Designing a minibinder against a Streptomyces anti-sigma regulatory factor

The target is an anti-sigma regulatory factor (Ser/Thr protein kinase) from Streptomyces, possibly one domain of it.

Target sequence: MPFGGTAGRPALRARSRPPLRRTDFALPARAESVAKARRLVRGLLAGWGADEETCDTAALVVSELFTNTVVHTGSGSVVCELREETGSTAREGTPLRLEVCGRRPGPPTCPAPRTRLPQEEHGRGLLLVEAVSEAWGIRDVRGCGWSVWARLPAAAAER

Starting binder: SASRAYRAYSMSLPELMGALIRIYRGRMRRLRRSGASEEEKRRLKEEFVRAHPEVLRQYYGETDEEAIYRFVDSLMEGA

This is the structural model for those sequences.
Amino acid sequence: MPFGGTAGRPALRARSRPPLRRTDFALPARAESVAKARRLVRGLLAGWGADEETCDTAALVVSELFTNTVVHTGSGSVVCELREETGSTAREGTPLRLEVCGRRPGPPTCPAPRTRLPQEEHGRGLLLVEAVSEAWGIRDVRGCGWSVWARLPAAAAER
Amino acid sequence: SASRAYRAYSMSLPELMGALIRIYRGRMRRLRRSGASEEEKRRLKEEFVRAHPEVLRQYYGETDEEAIYRFVDSLMEGA
Repeated sequence: MPFGGTAGRPALRARSRPPLRRTDFALPARAESVAKARRLVRGLLAGWGADEETCDTAALVVSELFTNTVVHTGSGSVVCELREETGSTAREGTPLRLEVCGRRPGPPTCPAPRTRLPQEEHGRGLLLVEAVSEAWGIRDVRGCGWSVWARLPAAAAER
Repeated sequence: SASRAYRAYSMSLPELMGALIRIYRGRMRRLRRSGASEEEKRRLKEEFVRAHPEVLRQYYGETDEEAIYRFVDSLMEGA
């Protein structure tokens, strides 16, 4: 009962929010890794208390970003980072950032088709990412080359 | 080709459609709770149809745009 006896100090409860959560993982750049990446992201978000729609959004996005990275970078392995970000979105939860990077030596090779809608199947994944994300993009990541990231709306699961 | 390799790594079509349906029904539900106009709700349905044309055509089969819109409209009605 530590809180019941301190009614005279309300400023001790005034914290803007809990610390932002973050985790990463790496998987081989192979077809079987995509399903595992989906499971890991769902498990992480379920442990963070995210609702099913948030988990669905993140699973869709990690599948497409992982696949894009394998196909376009020739990497041996793929690093995925999932983190909470500051700010607000169309949903009540803390927004999420999912970022995927291939690990390969040498300069980055970056197809960035977000300025052009592809009419063939190989660009379909980024169209899906754009439709379900609040934003997405590409950035230079030291040590990893180029990464592809997406910012996702999120909410907590009901009790 | 690169298209074929890309498809081999992505979600299956039923998994993808299931995820998209759940996401868009959630968006519609939030629009309804916020008191969104009929135009705002219509724009969301049109966004689904326009953003995912290849997925909808593959999943629904040989259909015209009006049939695809009616399908999307029915999916959203229960949201």

Every structure and every effect on binding described here comes from computation, not experiment.

Q: Do the binder swaps A5Y, Y9L, L20F and G26A leave predicted binding unchanged?

A: No, predicted binding rises sharply. In the binder's first helix, Tyr5 packs against the target's Thr67, Asn68 and Val71, where alanine only grazed Val71, while Leu9 gives up Tyr9's broad contacts. In the second helix, Phe20 extends leucine's contact with the target's Leu60 to Leu128 and Val132. Ala26, like glycine, just brushes the target's Glu53. Larger rings may cover the nonpolar surface better, but the pose shifts and no swap can be credited alone. This variant becomes the incumbent, the best design so far.

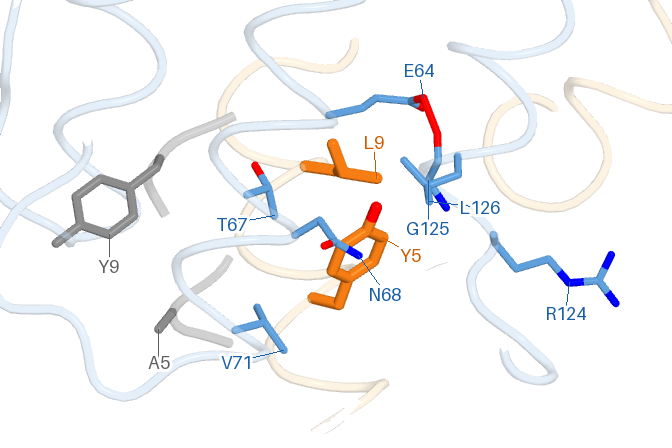
Y9L and A5Y near the target's Thr67, Asn68 and Val71, old binder overlaid on the new pose, with old side chains gray, new ones orange and target residues blue. The close-ups each come from a single predicted structure, whose polar contacts are dashed; the text follows the consensus of the predictions, so the two can differ.

Q: Is A8R bad news for binding?

A: No, the prediction is good news, and Arg8 is kept. Ala8 hardly met the target, whereas Arg8 hydrogen-bonds through its backbone to the target's Thr67. The binder also resettles, with its Leu9 gaining a backbone bond to the target's Arg38. The benefit may come from this reseating more than from the charge.

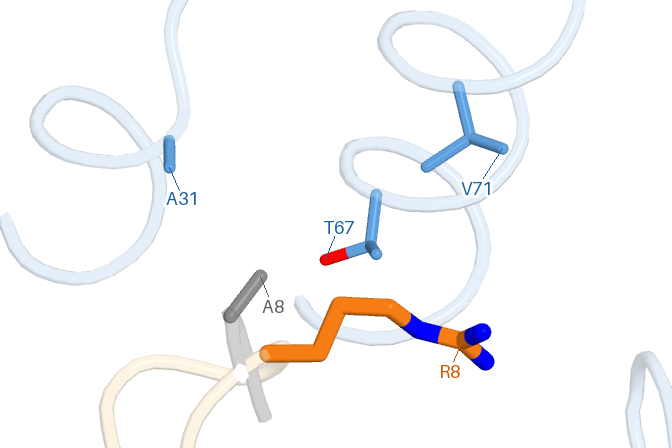
A8R with the target's Ala31, Thr67 and Val71.

Q: Does binding survive Y5A and F20L intact?

A: No, it weakens greatly in the model. Ala5 cannot make the hydrogen bond that Tyr5 now forms with the target's Glu64. Leu20 touches the target's Leu60 and Leu128 but lacks Phe20's reach to Ala131 and Val132. Either loss could be responsible, and the incumbent stays.

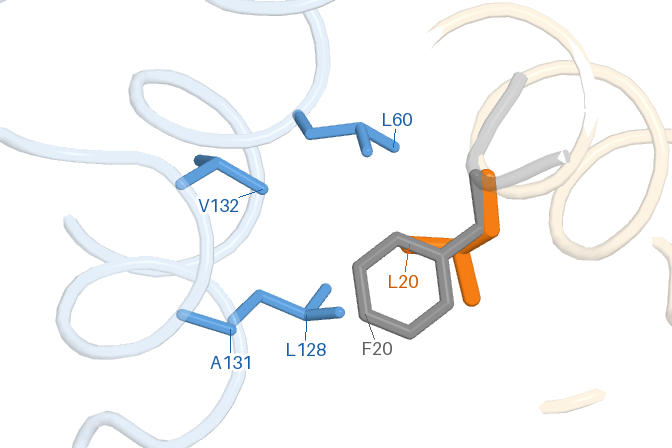
F20L with the target's Leu60, Leu128, Ala131 and Val132.

Q: Do S10G and E77A leave binding unchanged?

A: No, predicted binding goes up, and both are carried forward. In the loop after the binder's first helix, Gly10 keeps serine's backbone bond to the target's Arg38 but drops its bond to Ala31. Binder position 77 makes no lasting contact either way. Glycine may ease the turn, but the contacts do not explain the gain.

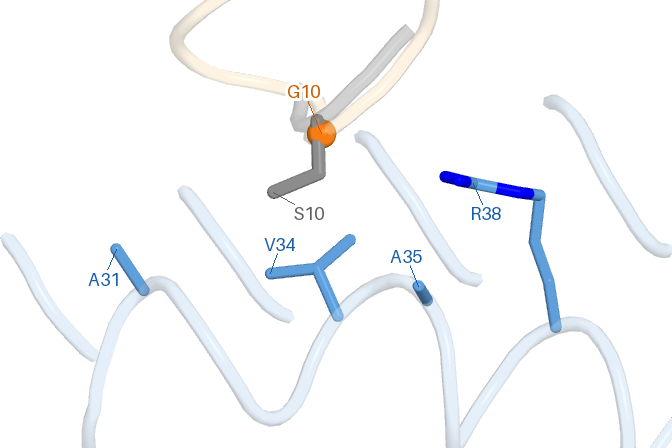
S10G with the target's Ala31 and Arg38.

Q: Are R22T and I23Y bad news for binding?

A: Yes, very bad in the prediction, which finds no reliable pose. In the binder's second helix, Arg22 forms a salt bridge with the target's Asp56, and Ile23 nestles against Asp56, Thr57 and Val132. Threonine cannot supply the charge, and tyrosine may be too bulky. Neither is kept.

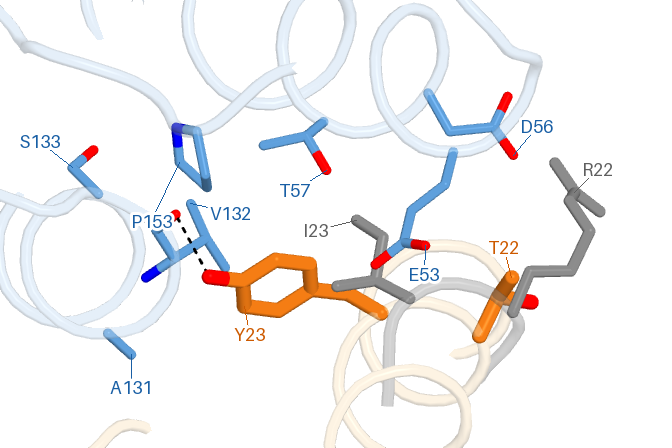
I23Y and R22T with the target's Asp56, Thr57 and Val132.

Q: Does binding survive L9N, E15Q, A19E and F20L intact?

A: No, computed binding collapses, leaving the placement uncertain. Asn9 replaces a leucine lying against the target's Ser63, Glu64 and Thr67, and Gln15 removes the charge paired with its Arg38. Glu19 puts an acid where alanine fits against the target's Asp56 and Leu60, and Leu20 shrinks a nonpolar contact. The blame cannot be divided, and the incumbent stands.

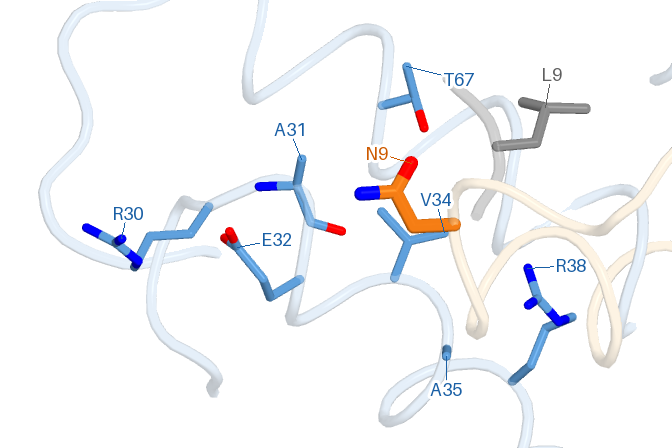
L9N overlaid on the incumbent's pose, near the target's Val34, Arg38 and Thr67.

Q: Do F20L and E54D leave binding unchanged?

A: Yes, about unchanged in the model, so the incumbent remains. Leu20 trades the target's Leu128, Ala131 and Val132 for Leu60. In the binder's fourth helix, the shorter Asp54 loses glutamate's salt bridge to the target's Arg124. Leucine is thus tolerable here, which suggests that losing Tyr5 mattered when Y5A accompanied F20L.

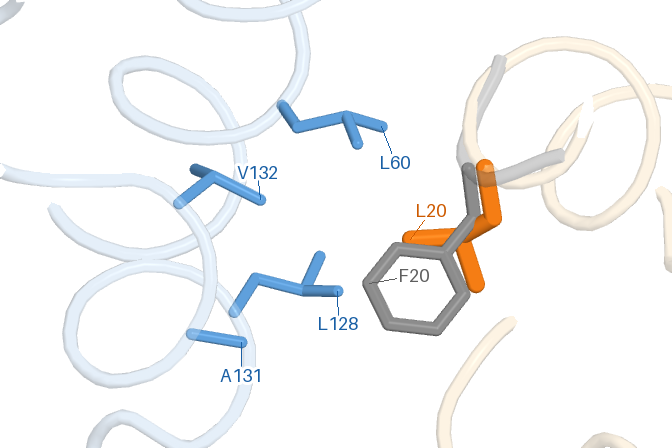
F20L with the target's Leu60, Leu128, Ala131 and Val132.

Q: Are E54D and S74E bad news for binding?

A: No, they are predicted to help, and this variant becomes the incumbent. Asp54 again lets go of the target's Arg124, and position 74, in the binder's last helix, has no steady contact as serine or glutamate. The salt bridge looks dispensable, but the contacts leave the improvement unexplained.

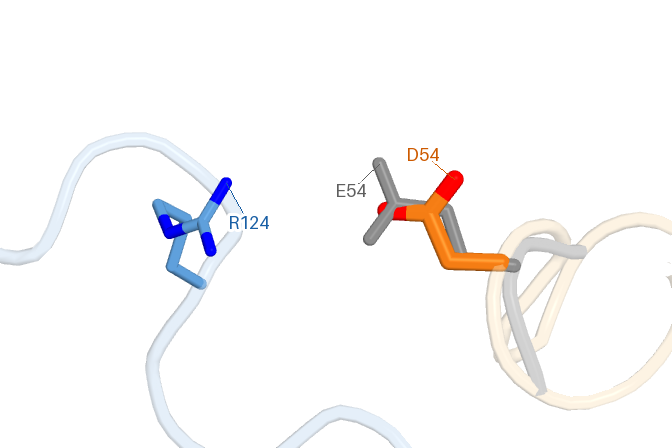
E54D with the target's Arg124.

Q: Does binding survive L16N and F20L intact?

A: No, predicted binding drops steeply, and the pair is discarded. The binder's Leu16 rests on the target's Leu128, whereas Asn16 hydrogen-bonds to Glu64. Leu20 retains only the target's Leu128. The pose moves, and the binder's Tyr5, Arg8 and Leu9 lose their hydrogen bonds. Since Leu20 is tolerated elsewhere, the polar residue at 16 is the likelier cause.

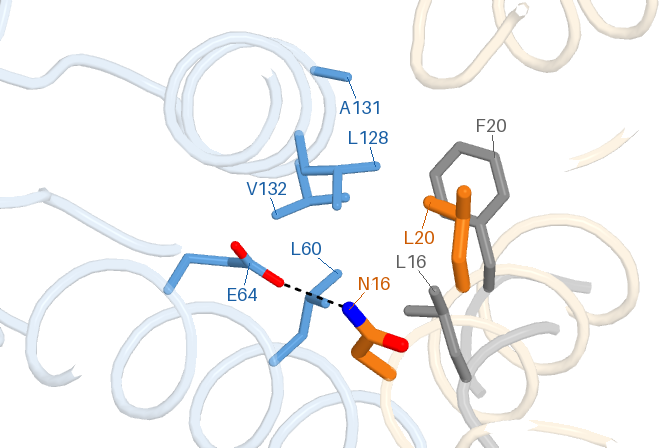
F20L and L16N with the target's Glu64, Leu128 and Val132.

Q: Does E15L leave binding unchanged?

A: No, it falls far in the model, with no dependable pose. Glu15, early in the binder's second helix, forms a salt bridge with the target's Arg38, which leucine cannot do. This lone swap, which is rejected, suggests that the charge pair is an anchor.

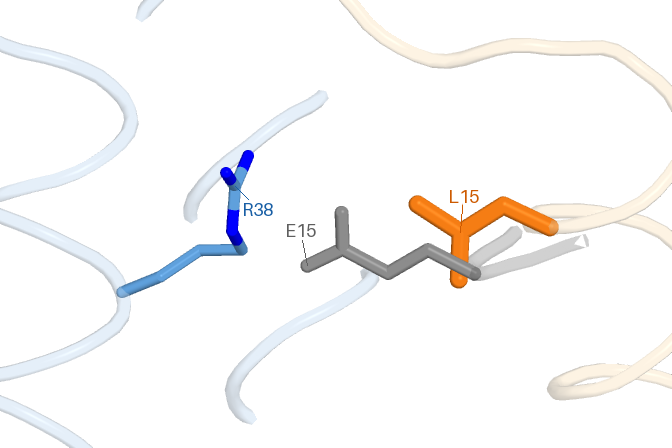
E15L with the target's Arg38.

Q: Are R8Q and R27E bad news for binding?

A: Yes, the prediction is much worse and the binder cannot be placed with confidence. Arg8 lies against the target's Val71 besides bonding to Thr67, and glutamine is shorter. The binder's Arg27 donates a hydrogen bond to the backbone of the target's Ala131, a role glutamate cannot fill. Either could matter, and both arginines stay.

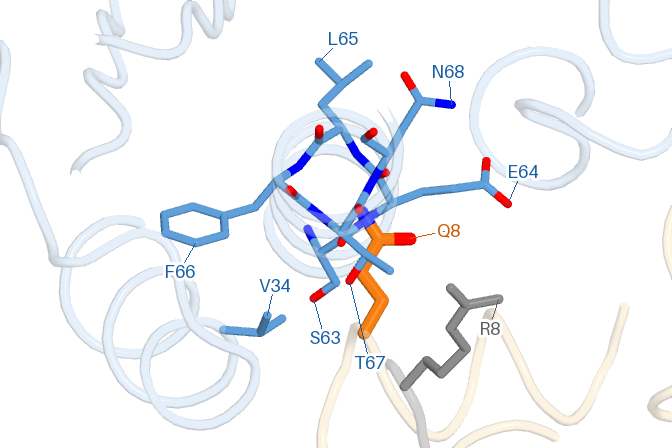
R8Q overlaid on the incumbent's pose, near the target's Glu64, Thr67 and Asn68.

Q: Does binding survive F20Q and A26V intact?

A: No, modelled binding weakens severely and no clear pose emerges. Gln20 offers a polar amide to the target's nonpolar Leu128, Ala131 and Val132. Val26 adds a branched side chain, less suited to helices, where alanine sits against the target's Glu53. Both may contribute, and neither is kept.

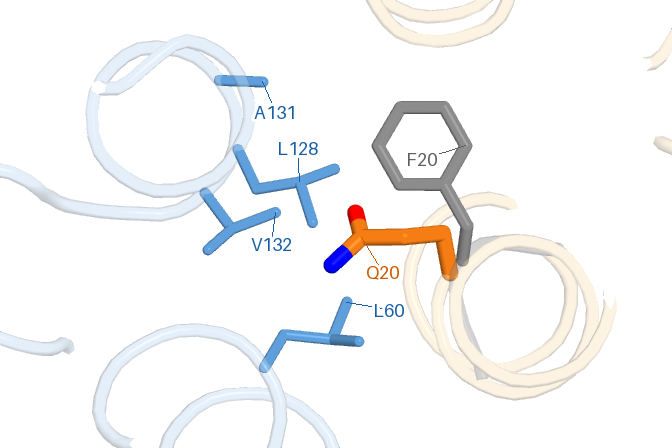
F20Q overlaid on the incumbent's pose, with the target's Leu128, Ala131 and Val132.

Q: Do E15F and R27E leave binding unchanged?

A: No, predicted binding plunges, again without a trustworthy pose. Phe15 cannot form the salt bridge to the target's Arg38, and Glu27 cannot donate to its Ala131 backbone. Given E15L, losing Glu15 may be enough, so the cost of R27E remains unknown. The incumbent holds.

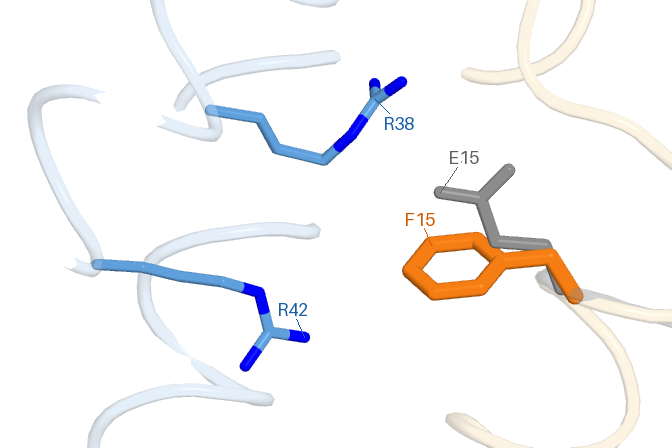
E15F overlaid on the incumbent's pose, with the target's Arg38 and Arg42.

Q: Are Y5H and R50E bad news for binding?

A: Yes, they bring a large predicted loss and are dropped. Tyr5 bonds to the target's Glu64 and packs on Leu128, while the smaller His5 only skims Glu64 and Val71. The binder's Arg8 and Leu9 lose their backbone bonds too. Position 50, in its third helix, has no stable contact either way, so suspicion falls mainly on Y5H.

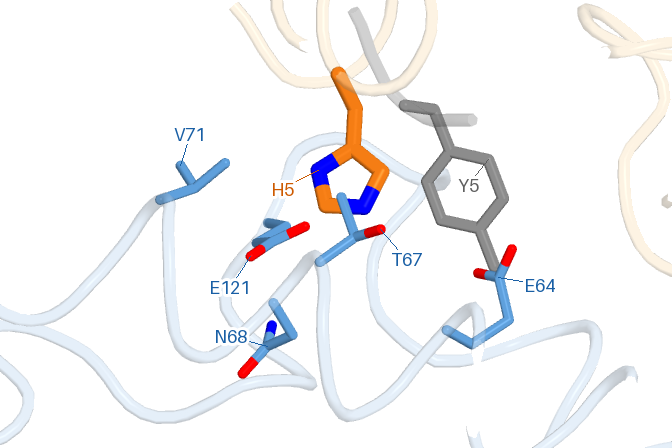
Y5H with the target's Glu64, Thr67 and Val71, old binder overlaid on the new pose.

Q: Does binding survive M11Q intact?

A: No, it is computed to be far weaker. From the binder's loop, Met11 packs against the target's Arg38 and Leu60, but Gln11 holds neither. The pose shifts, and the binder's Tyr5, Arg8 and Leu9 lose their hydrogen bonds. Methionine's flexible, nonpolar chain probably helps seat this whole segment, and it stays.

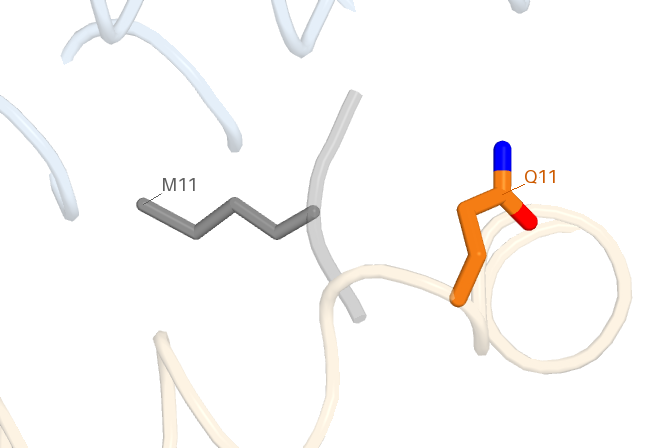
M11Q, old binder overlaid on the new pose, with no target residue close enough to draw.

Q: Does F20N leave binding unchanged?

A: No, predicted binding falls heavily and the pose becomes uncertain. Small, polar asparagine replaces the ring covering the target's Leu128, Ala131 and Val132. Together with the glutamine and leucine variants, this suggests that position 20 needs a sizeable nonpolar side chain. Phe20 remains.

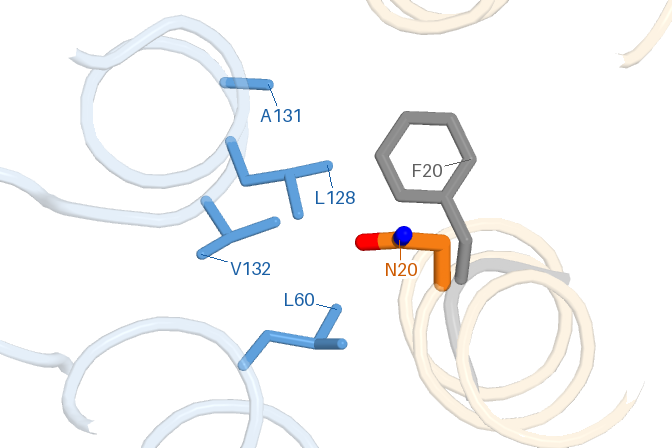
F20N overlaid on the incumbent's pose, with the target's Leu128, Ala131 and Val132.

Q: Are Y5W and M11Q bad news for binding?

A: Yes, the model rates them far below the incumbent, which stays. Trp5 leans on the target's Glu64 without tyrosine's hydrogen bond or its Leu128 contact. Gln11 now bonds to the target's Arg38 but misses Leu60, and the binder's Leu9 and Gly10 lose their backbone bonds to Arg38. M11Q is costly alone, so tryptophan's share is unclear.

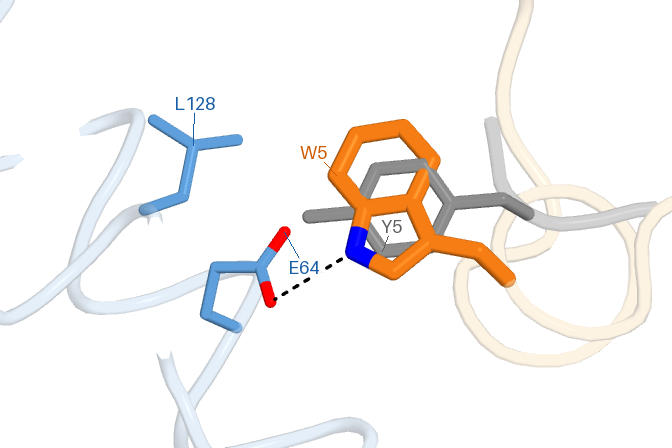
Y5W with the target's Glu64 and Leu128.

Q: Does binding survive R8K and I23Y intact?

A: No, it is predicted to suffer badly, with no convincing pose, and both are rejected. Lys8 preserves the charge but changes the shape beside the target's Val71. Tyr23 again puts a large ring where isoleucine fits against the target's Asp56, Thr57 and Val132. Both Tyr23 variants lose the pose, hinting at crowding, though the swap is never tested alone.

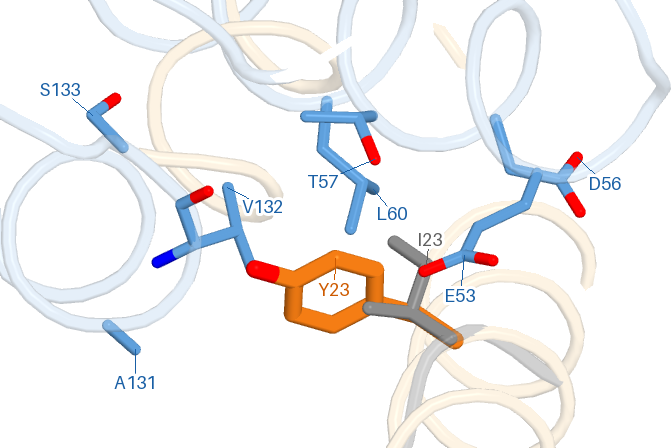
I23Y overlaid on the incumbent's pose, with the target's Asp56, Thr57 and Val132.

Q: Do R8Y and M11L leave binding unchanged?

A: No, computed binding goes down greatly, and neither is kept. Tyr8 preserves the backbone bond to the target's Thr67 and the packing on Val71. Leu11 still touches the target's Arg38 but not Leu60, and the binder's Leu9 slips off the target's Ser63. Leucine may lack methionine's reach, although R8Y could also contribute.

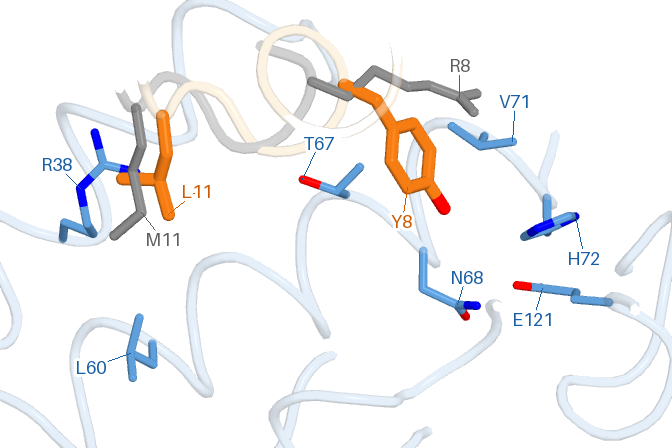
R8Y and M11L with the target's Arg38, Leu60, Thr67 and Val71.

The best design overall is the incumbent established by E54D and S74E, which also carries A5Y, A8R, Y9L, S10G, L20F, G26A and E77A. Its predicted binding is far better than the starting binder's, and its interface is modelled with confidence.

Final binder: SASRYYRRLGMSLPELMGAFIRIYRARMRRLRRSGASEEEKRRLKEEFVRAHPDVLRQYYGETDEEAIYRFVDELMAGA

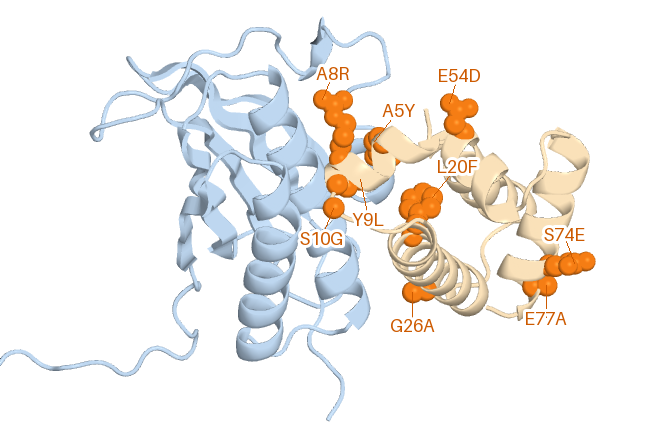
The final complex, target pale blue and binder pale orange, with side chains that differ from the start as orange spheres.

The predictions favor a binder that covers the target's nonpolar Leu60, Leu128, Ala131 and Val132 and secures the polar residues around them. Single swaps give the clearest evidence: the binder benefits from an acid at 15 facing the target's Arg38, methionine at 11 spanning Arg38 and Leu60, a large nonpolar residue at 20, and arginine over alanine at 8.

Combined swaps suggest, less firmly, keeping tyrosine at 5 for the target's Glu64, leucines at 9 and 16, isoleucine at 23 and alanines at 19 and 26. The same holds for the binder's Arg22 and Arg27, which meet the target's Asp56 and Ala131 backbone. The predictions disfavor polar side chains at binder positions 11, 16 and 20, loss of the charge at 15, and probably extra bulk at 23.